# A nanobody against a thioesterase-like domain

The target was the fluoroacetyl-CoA-specific thioesterase-like domain-containing protein from Actinomycetota.

Target sequence: MSLEPGLQGSVSTVVVADNTALAQGTGPVRSLSTPAMVVLMEKAALRAIADHLPEDRATVGTHLDVSHLAPTRVGMTIKASATLTAVEGRRLLFEVSTEDEAGVVGRGTHERVVIVLEAFEHKLRNR

Starting nanobody sequence: DVQLVESGGGLVQAGGSLRVSCAASGRTSSIEAMGWFRQAPGKEREFVAAIDWKDGSTYYADSVKGRFTISRDSAKNTVYLQMNSLKPEDTAVYYCAADDQFMKVGGRPTLFFEYWGQGTQVTVSS

Predicted starting complex, target first:
Amino acid sequence: MSLEPGLQGSVSTVVVADNTALAQGTGPVRSLSTPAMVVLMEKAALRAIADHLPEDRATVGTHLDVSHLAPTRVGMTIKASATLTAVEGRRLLFEVSTEDEAGVVGRGTHERVVIVLEAFEHKLRNR
Amino acid sequence: DVQLVESGGGLVQAGGSLRVSCAASGRTSSIEAMGWFRQAPGKEREFVAAIDWKDGSTYYADSVKGRFTISRDSAKNTVYLQMNSLKPEDTAVYYCAADDQFMKVGGRPTLFFEYWGQGTQVTVSS
């Protein structure tokens, strides 16, 4: 409906022990895991469009191309940001990034597809 | 624009019980979850418990399952943590947290809470 390039969303949180690579089994270090950083980027993208979808619509993620460029310690605040950069029919392209108190942590692109929720759930049940 | 104030911390003997509470104010209508984290001296902040504000589902860290209970009073925008069978290793600052975009993966919370309280000290003596 009102999905237009330029929509922005952001989320901030304090990194906790449960978000670390060690806790999540993705590495031996007690810094923010790459999967956890990706979840924050997706939260930011969802927030960017939250008020621009009809109640019967949702989006599903279809692509991620991101770099995790710096470690973030437990206890630091990290902010994820997303900007809707293109709308191509039902495809939504986002630029995503994360920053902590020391600077850039990650960046990249993310794609989502708009779906009719009931139709998608019906197809899923019959897969 | 959500403020969280914890209360009820204190000193308690091992094996004892304590209840902490957290009141939310500000944009409380947007809250989708509230929860508790803790940080012991020299340790990292870790998850304790969370409650989904819409459906009342509860989630616990393995280290507290069966001993701690999270509950809510929706009318007062207040979350409670009842801590029973307390151990010295439960000694920590307990932080209340809230989120307006609560997400789960594989039935487990993602634990990215945006709003945080100042914490309340719980000390368990032997």
């Amino acid at each position: 409906m009102s999905l237009e390039p330029g929509l922005q969303g952001s989320v901030s949180t304090v990194v906790v022990a449960d978000n670390t690579a060690l806790a999540q089994g993705t590495g031996p270090v007690r810094s923010l895991s790459t999967p956890a950083m990706v979840v924050l980027m997706e939260k930011a993208a969802l927030r960017a469009i939250a008020d621009h979808l009809p109640e019967d619509r949702a989006t599903v993620g279809t692509h991620l191309d991101v770099s995790h460029l710096a470690p973030t310690r437990v206890g630091m605040t990290i902010k994820a940001s997303a900007t809707l950069t293109a709308v191509e029919g039902r495809r939504l392209l986002f630029e995503v990034s994360t920053e902590d108190e020391a600077g850039v942590v990650g960046r990249g692109t993310h794609e989502r597809v708009v779906i009719v929720l009931e139709a998608f759930e019906h197809k899923l049940r019959n897969r | 624009d959500v403020q969280l104030v914890e209360s009820g911390g204190g000193l308690v003997q091992a094996g004892g019980s304590l209840r902490v509470s957290c009141a939310a104010s500000g944009r409380t209508s947007s809250i989708e979850a509230m929860g508790w984290f803790r940080q012991a001296p020299g340790k990292e902040r870790e998850f304790v418990a969370a409650i989904d504000w819409k459906d009342g589902s509860t989630y616990y860290a393995d280290s507290v399952k069966g001993r701690f209970t999270i509950s809510r009073d929706s009318a007062k925008n207040t979350v409670y943590l009842q801590m029973n069978s307390l151990k010295p290793e439960d000694t920590a600052v307990y932080y209340c947290a809230a989120d307006d975009q609560f997400m789960k993966v594989g039935g487990r919370p993602t634990l990215f809470f945006e709003y945080w309280g100042q914490g309340t000290q719980v000390t368990v003596s032997s």

Every structure and every judgment of binding below came from computation, not measurement.

## CDR3 and the target's helices

The first step changed phenylalanine 112 to tyrosine in the binder's CDR3 loop (residues are numbered sequentially along each chain). Phe112 lay against target Thr13, Asn19, Ala36, Val39 and Leu40, and its backbone hydrogen-bonded to target Lys43. With this substitution, the binder ended up with weaker predicted binding, so the starting design remained the parent sequence, the one on which the next step built.

Tyr112 kept most of those neighbours but lost Thr13, and it touched Lys43 without the hydrogen bond. Binder Glu114 gained a hydrogen bond to the backbone of target Ser12, while binder Glu44 stopped packing against target Arg30 and binder Phe47 lost its backbone bond to target Asp18. The added hydroxyl probably made the ring too large or too polar for this mostly nonpolar patch.

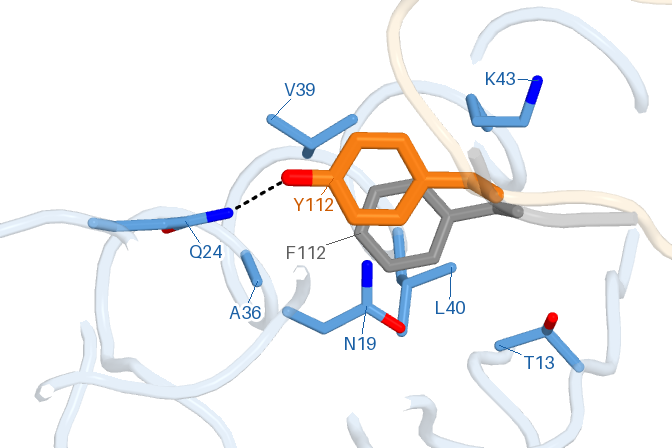
Phenylalanine 112 (gray) to tyrosine (orange), with target residues including Thr13, Asn19, Ala36, Val39, Leu40 and Lys43 in blue. Here and below, any dashes link polar atoms that lie close in one sampled model; the text follows the consensus of the predictions, so the two can differ.

The second step changed binder aspartate 100 to proline. Asp100 had formed a salt bridge with target Arg47. For the proline variant, the predicted strength of binding grew, and it became the parent sequence.

Pro100 only grazed Arg47, so the contacts did not explain the gain. Proline restricts backbone rotation, and it may have steadied the loop in a shape suited to the target.

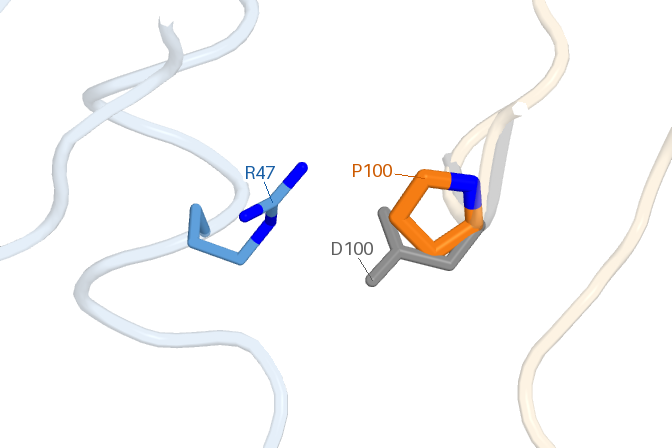
Aspartate 100 to proline, beside target Arg47.

The third step changed binder valine 105 to isoleucine, at a position with no consistent target contact. The computed verdict was neutral, and the parent sequence kept valine.

Ile105 just reached target Val39. So light a touch presumably buried too little surface to matter.

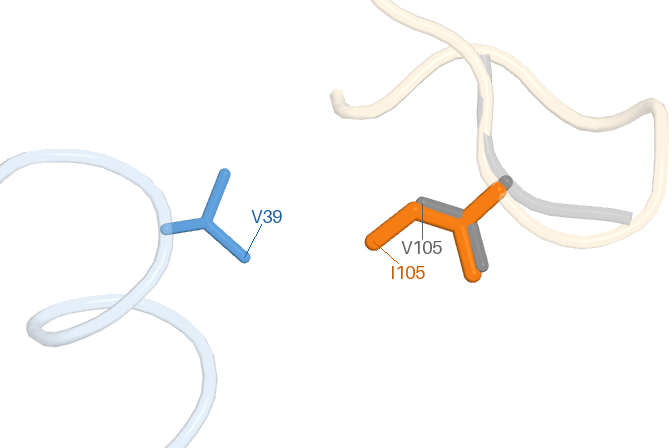
Valine 105 to isoleucine, with target Val39.

## The loop segment beside target Asp18 and Asn19

The fourth step combined three binder substitutions: leucine 111 to valine, phenylalanine 112 to valine and phenylalanine 113 to tyrosine. Leu111 had rested on target Asp18, Phe112 had covered the patch around target Ala36, Val39 and Leu40, and the backbone of Phe113 had bonded to target Thr13. As for this combination, the binder ended up binding far worse in the prediction, and none of it was kept.

No reliable bound arrangement emerged, so there were no new contacts to read. Valine branches close to the backbone, and two in a row might have distorted the loop, but the loss could not be assigned to any one substitution.

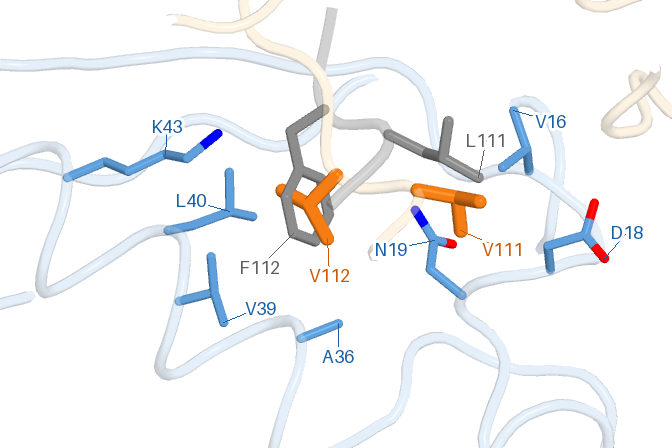
Leucine 111 to valine and phenylalanine 112 to valine, with target Val16, Asp18, Asn19, Ala36, Val39, Leu40 and Lys43.

The fifth step changed binder leucine 111 to arginine, again replacing the side chain that lay on target Asp18. For this variant, the modelled strength of binding shrank sharply, and the parent sequence stood.

The binder could not be placed on the target with confidence. Arginine beside aspartate might suggest a salt bridge, but that requires suitable geometry as well as opposite charges. Leucine's shape probably mattered more here.

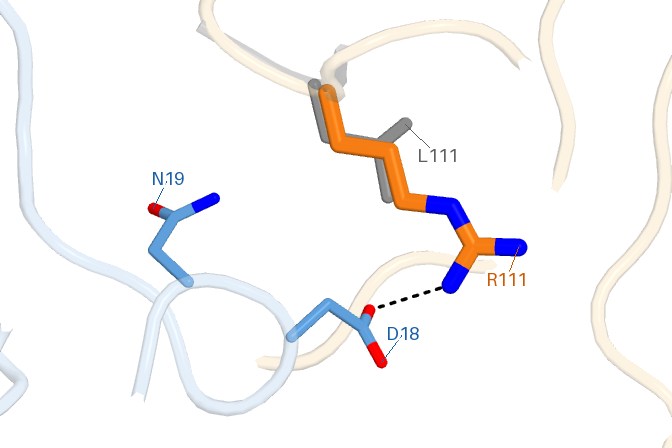
Leucine 111 to arginine, with target Asp18 and Asn19.

The sixth step changed binder leucine 111 to isoleucine, at the same contact with target Asp18. The predicted verdict was a loss, and leucine stayed.

Ile111 still touched Asp18 and added a backbone hydrogen bond to target Asn19. However, binder Thr110 left target Val39, binder Phe112 lost its bond to target Lys43, and binder Glu44 no longer packed against target Arg30. Moving the side chain's branch nearer the backbone seemed enough to unsettle its neighbours.

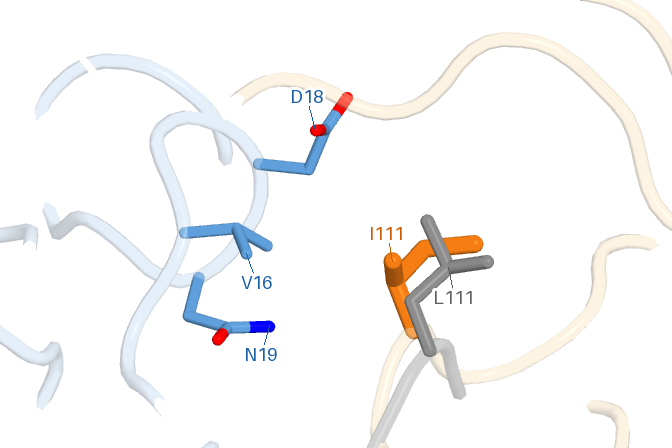
Leucine 111 to isoleucine, near target Val16, Asp18 and Asn19.

## The patch around target Ala36, Val39 and Leu40

The seventh step changed binder phenylalanine 112 to tryptophan. Phe112 had covered this patch and reached target Thr13 and Asn19. As for tryptophan, the binder ended up with poorer expected binding, and the substitution was dropped.

Trp112 kept the old contacts, extended to target Val15, Leu32 and Ile78, and hydrogen-bonded to the backbone of target Ala36. Binder Thr110 gained a backbone bond to target Asn19, while binder Glu44 lost its packing against target Arg30. Touching more of the target did not help, perhaps because the larger ring crowded the site.

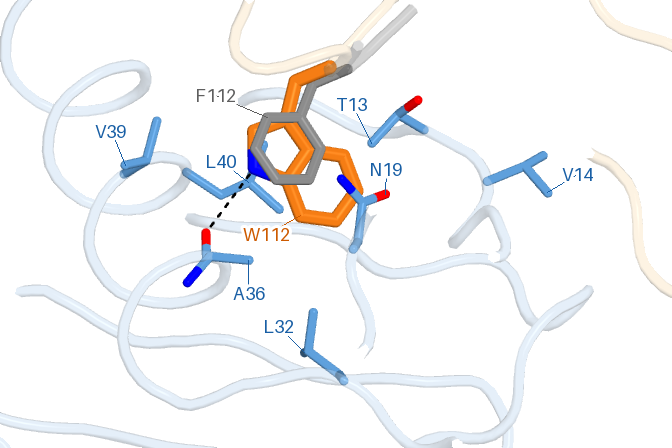
Phenylalanine 112 to tryptophan, among target Thr13, Val14, Asn19, Leu32, Ala36, Val39 and Leu40.

The eighth step changed binder phenylalanine 112 to alanine, replacing the ring on that same patch with a methyl group. For the alanine variant, the computed strength of binding grew, and Ala112 joined Pro100 in the parent sequence.

Ala112 gave up the side-chain packing but kept the backbone bond to target Lys43, and binder Thr110 gained a backbone bond to target Asn19. That new bond had also appeared with tryptophan, so it could not be the whole explanation. Taken together, the variants suggested that even phenylalanine was too bulky for the loop to settle comfortably.

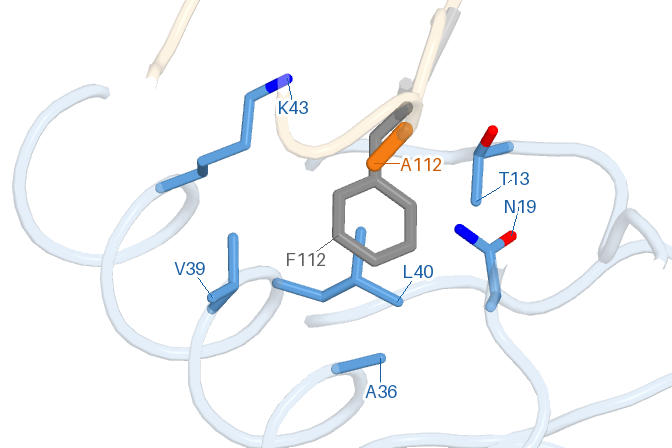
Phenylalanine 112 to alanine, with target Thr13, Asn19, Ala36, Val39, Leu40 and Lys43.

## The helix face bearing target Lys43 and Arg47

The ninth step changed binder glutamine 101 to methionine. Gln101 had lain against target Lys43, hydrogen-bonded with it through each residue's backbone, and also bonded to target Arg47. The predicted verdict was neutral, so the parent sequence retained glutamine.

Met101 kept its own backbone bond to Lys43 and lay along target Lys43, Leu46 and Arg47. Lysine and arginine have hydrocarbon stems, and nonpolar packing there and on Leu46 plausibly offset the lost hydrogen bonds.

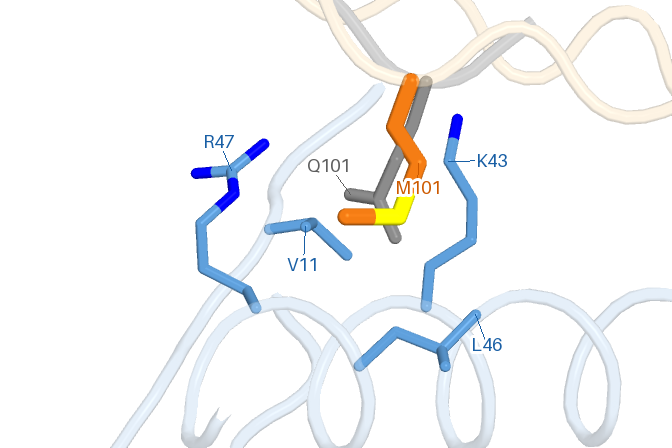
Glutamine 101 to methionine, with target Val11, Lys43, Leu46 and Arg47.

The tenth step changed binder proline 100 to serine, where proline had only brushed target Arg47. With serine, the binder ended up binding worse in the model, and proline stayed.

Ser100 hydrogen-bonded to Arg47, but binder Thr110 lost its backbone bond to target Asn19. Both aspartate and serine had now engaged Arg47 and fared worse than proline, which supported the inference that this position served mainly to shape the loop.

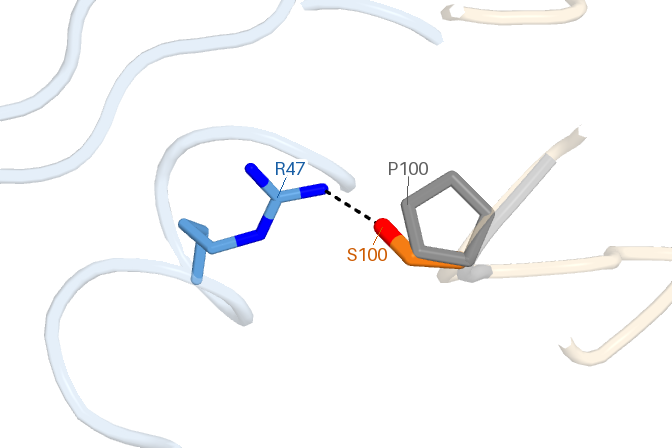
Proline 100 to serine, beside target Arg47.

The eleventh step changed binder glutamine 101 to glutamate. The glutamine had packed against target Lys43 and hydrogen-bonded to both it and target Arg47. For the glutamate variant, the predicted strength of binding shrank, and it was not carried forward.

Glu101 formed a salt bridge with Arg47 and kept its own backbone bond to Lys43, but lost both the packing and the bond to that lysine's backbone. Unlike an amide, a carboxylate cannot donate a hydrogen bond, and it apparently lacked the compensating packing that methionine had offered.

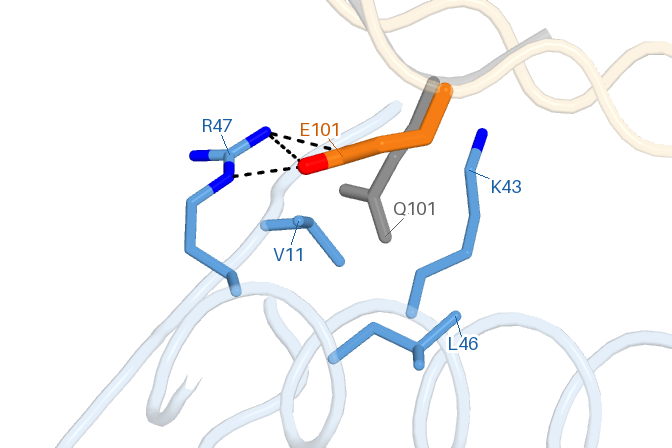
Glutamine 101 to glutamate, with target Val11, Lys43, Leu46 and Arg47.

The twelfth step changed binder glutamate 114 to aspartate. Glu114 had touched target Val11 and formed a salt bridge with target Arg47. The computed verdict was a large loss, and the parent sequence was unchanged.

Asp114 kept both contacts and added a salt bridge to target Lys43, while binder Arg27 paired with target Asp51. Yet binder Trp116 came away from target Val14 and Val16, and binder Thr110 lost its bond to target Asn19. The shorter side chain may have pulled the binder toward the charged helix at the expense of nonpolar packing.

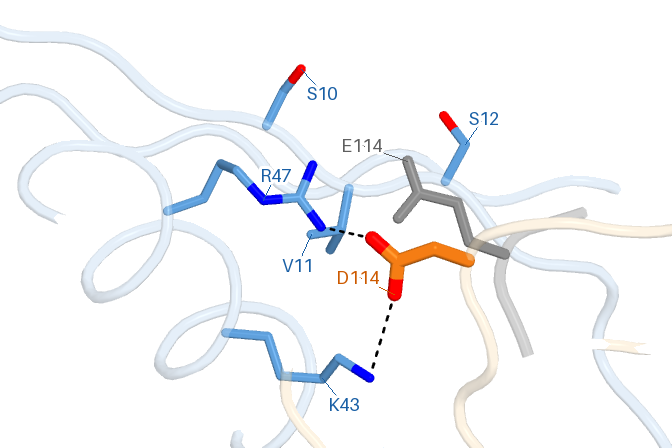
Glutamate 114 to aspartate, with target Ser10, Val11, Ser12, Lys43 and Arg47.

## Both arms of CDR3 around target Lys43

The thirteenth step combined three binder substitutions: glutamine 101 to methionine, phenylalanine 102 to tyrosine and alanine 112 to leucine. Gln101 had engaged target Lys43 and Arg47, Phe102 had made no lasting target contact, and Ala112 had offered only its backbone bond to Lys43. As for this set, the binder ended up with far better predicted binding, and all three entered the parent sequence.

Met101 again lay along target Lys43, Leu46 and Arg47, and Tyr102 found no regular partner. Leu112 kept the backbone bond while covering target Asn19, Ala36, Val39 and Leu40, possibly filling the patch without an aromatic ring's bulk. Methionine alone had been neutral, but the other two substitutions were not isolated, so the credit belonged to the combination.

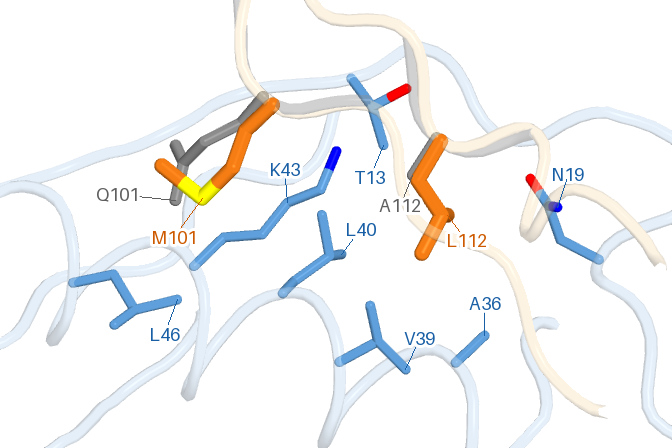
Glutamine 101 to methionine and alanine 112 to leucine, with target Thr13, Asn19, Ala36, Val39, Leu40, Lys43 and Leu46.

The fourteenth step changed binder aspartate 99 to asparagine. Asp99 had formed a salt bridge with target Lys43. For this variant, the expected strength of binding shrank greatly, and aspartate was retained.

Asn99 held no stable contact, and the binder shifted on the target. The backbones of binder Arg45, Phe47 and Met101 lost their bonds to target Ala17, Asp18 and Lys43, respectively. Because asparagine is nearly the same size as aspartate, the charge had probably anchored the whole arrangement.

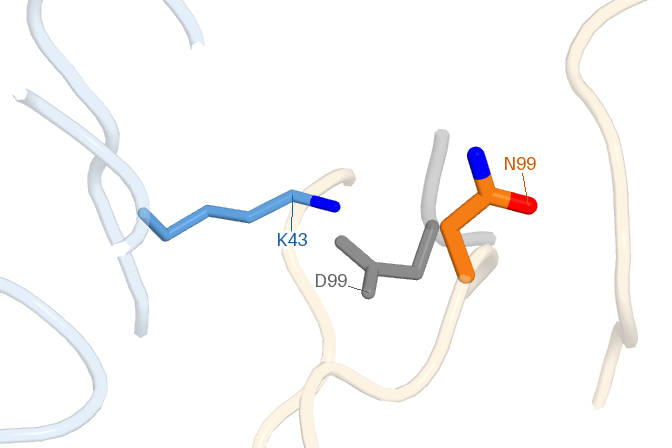
Aspartate 99 to asparagine, with target Lys43.

The fifteenth step changed binder leucine 112 to proline. Leu112 had rested on target Asn19, Ala36, Val39 and Leu40, with its backbone bonded to target Lys43. The predicted verdict was a heavy loss, and leucine stayed.

No dependable model of the complex resulted. Proline's ring may have forbidden the backbone shape that this closely bonded stretch required.

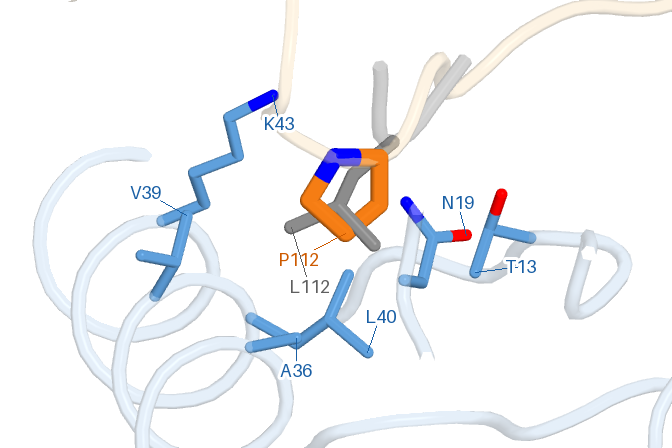
Leucine 112 to proline, with target Thr13, Asn19, Ala36, Val39, Leu40 and Lys43.

## The whole interface

The best design came from the thirteenth step and was predicted to bind far better than the start. It differed by Pro100, Met101, Tyr102 and Leu112.

Final sequence: DVQLVESGGGLVQAGGSLRVSCAASGRTSSIEAMGWFRQAPGKEREFVAAIDWKDGSTYYADSVKGRFTISRDSAKNTVYLQMNSLKPEDTAVYYCAADPMYMKVGGRPTLLFEYWGQGTQVTVSS

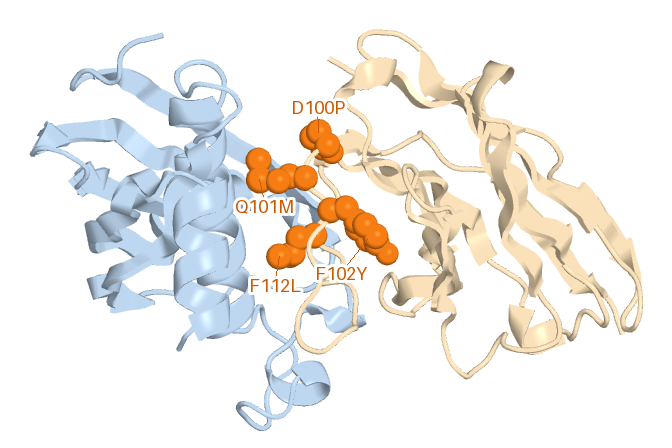
The final complex, with the target in pale blue, the binder in pale orange and the side chains that differ from the start as orange spheres.

The predictions favored a binder that met target Lys43 and Arg47 with precisely placed acids: aspartate at 99 and the longer glutamate at 114. They also favored proline at 100, an uncharged side chain able to lie along the helix at 101, and leucine at 111 against target Asp18. At 112, alanine outperformed the aromatic ring, and leucine served in the best combination. Around these positions, the backbones of binder residues 110 to 113 bonded to target Asn19, Lys43 and Thr13. The unchanged binder framework also contributed, with Phe37, Arg45 and Trp116 covering target Val16, Trp116 reaching target Val14, and Glu44 pairing with target Arg30.

The predictions disfavored large rings or proline at 112, isoleucine or arginine at 111, a negative charge at 101, a neutral amide at 99 and a shorter acid at 114. An extra salt bridge or hydrogen bond tended not to pay when it cost existing packing or backbone bonds.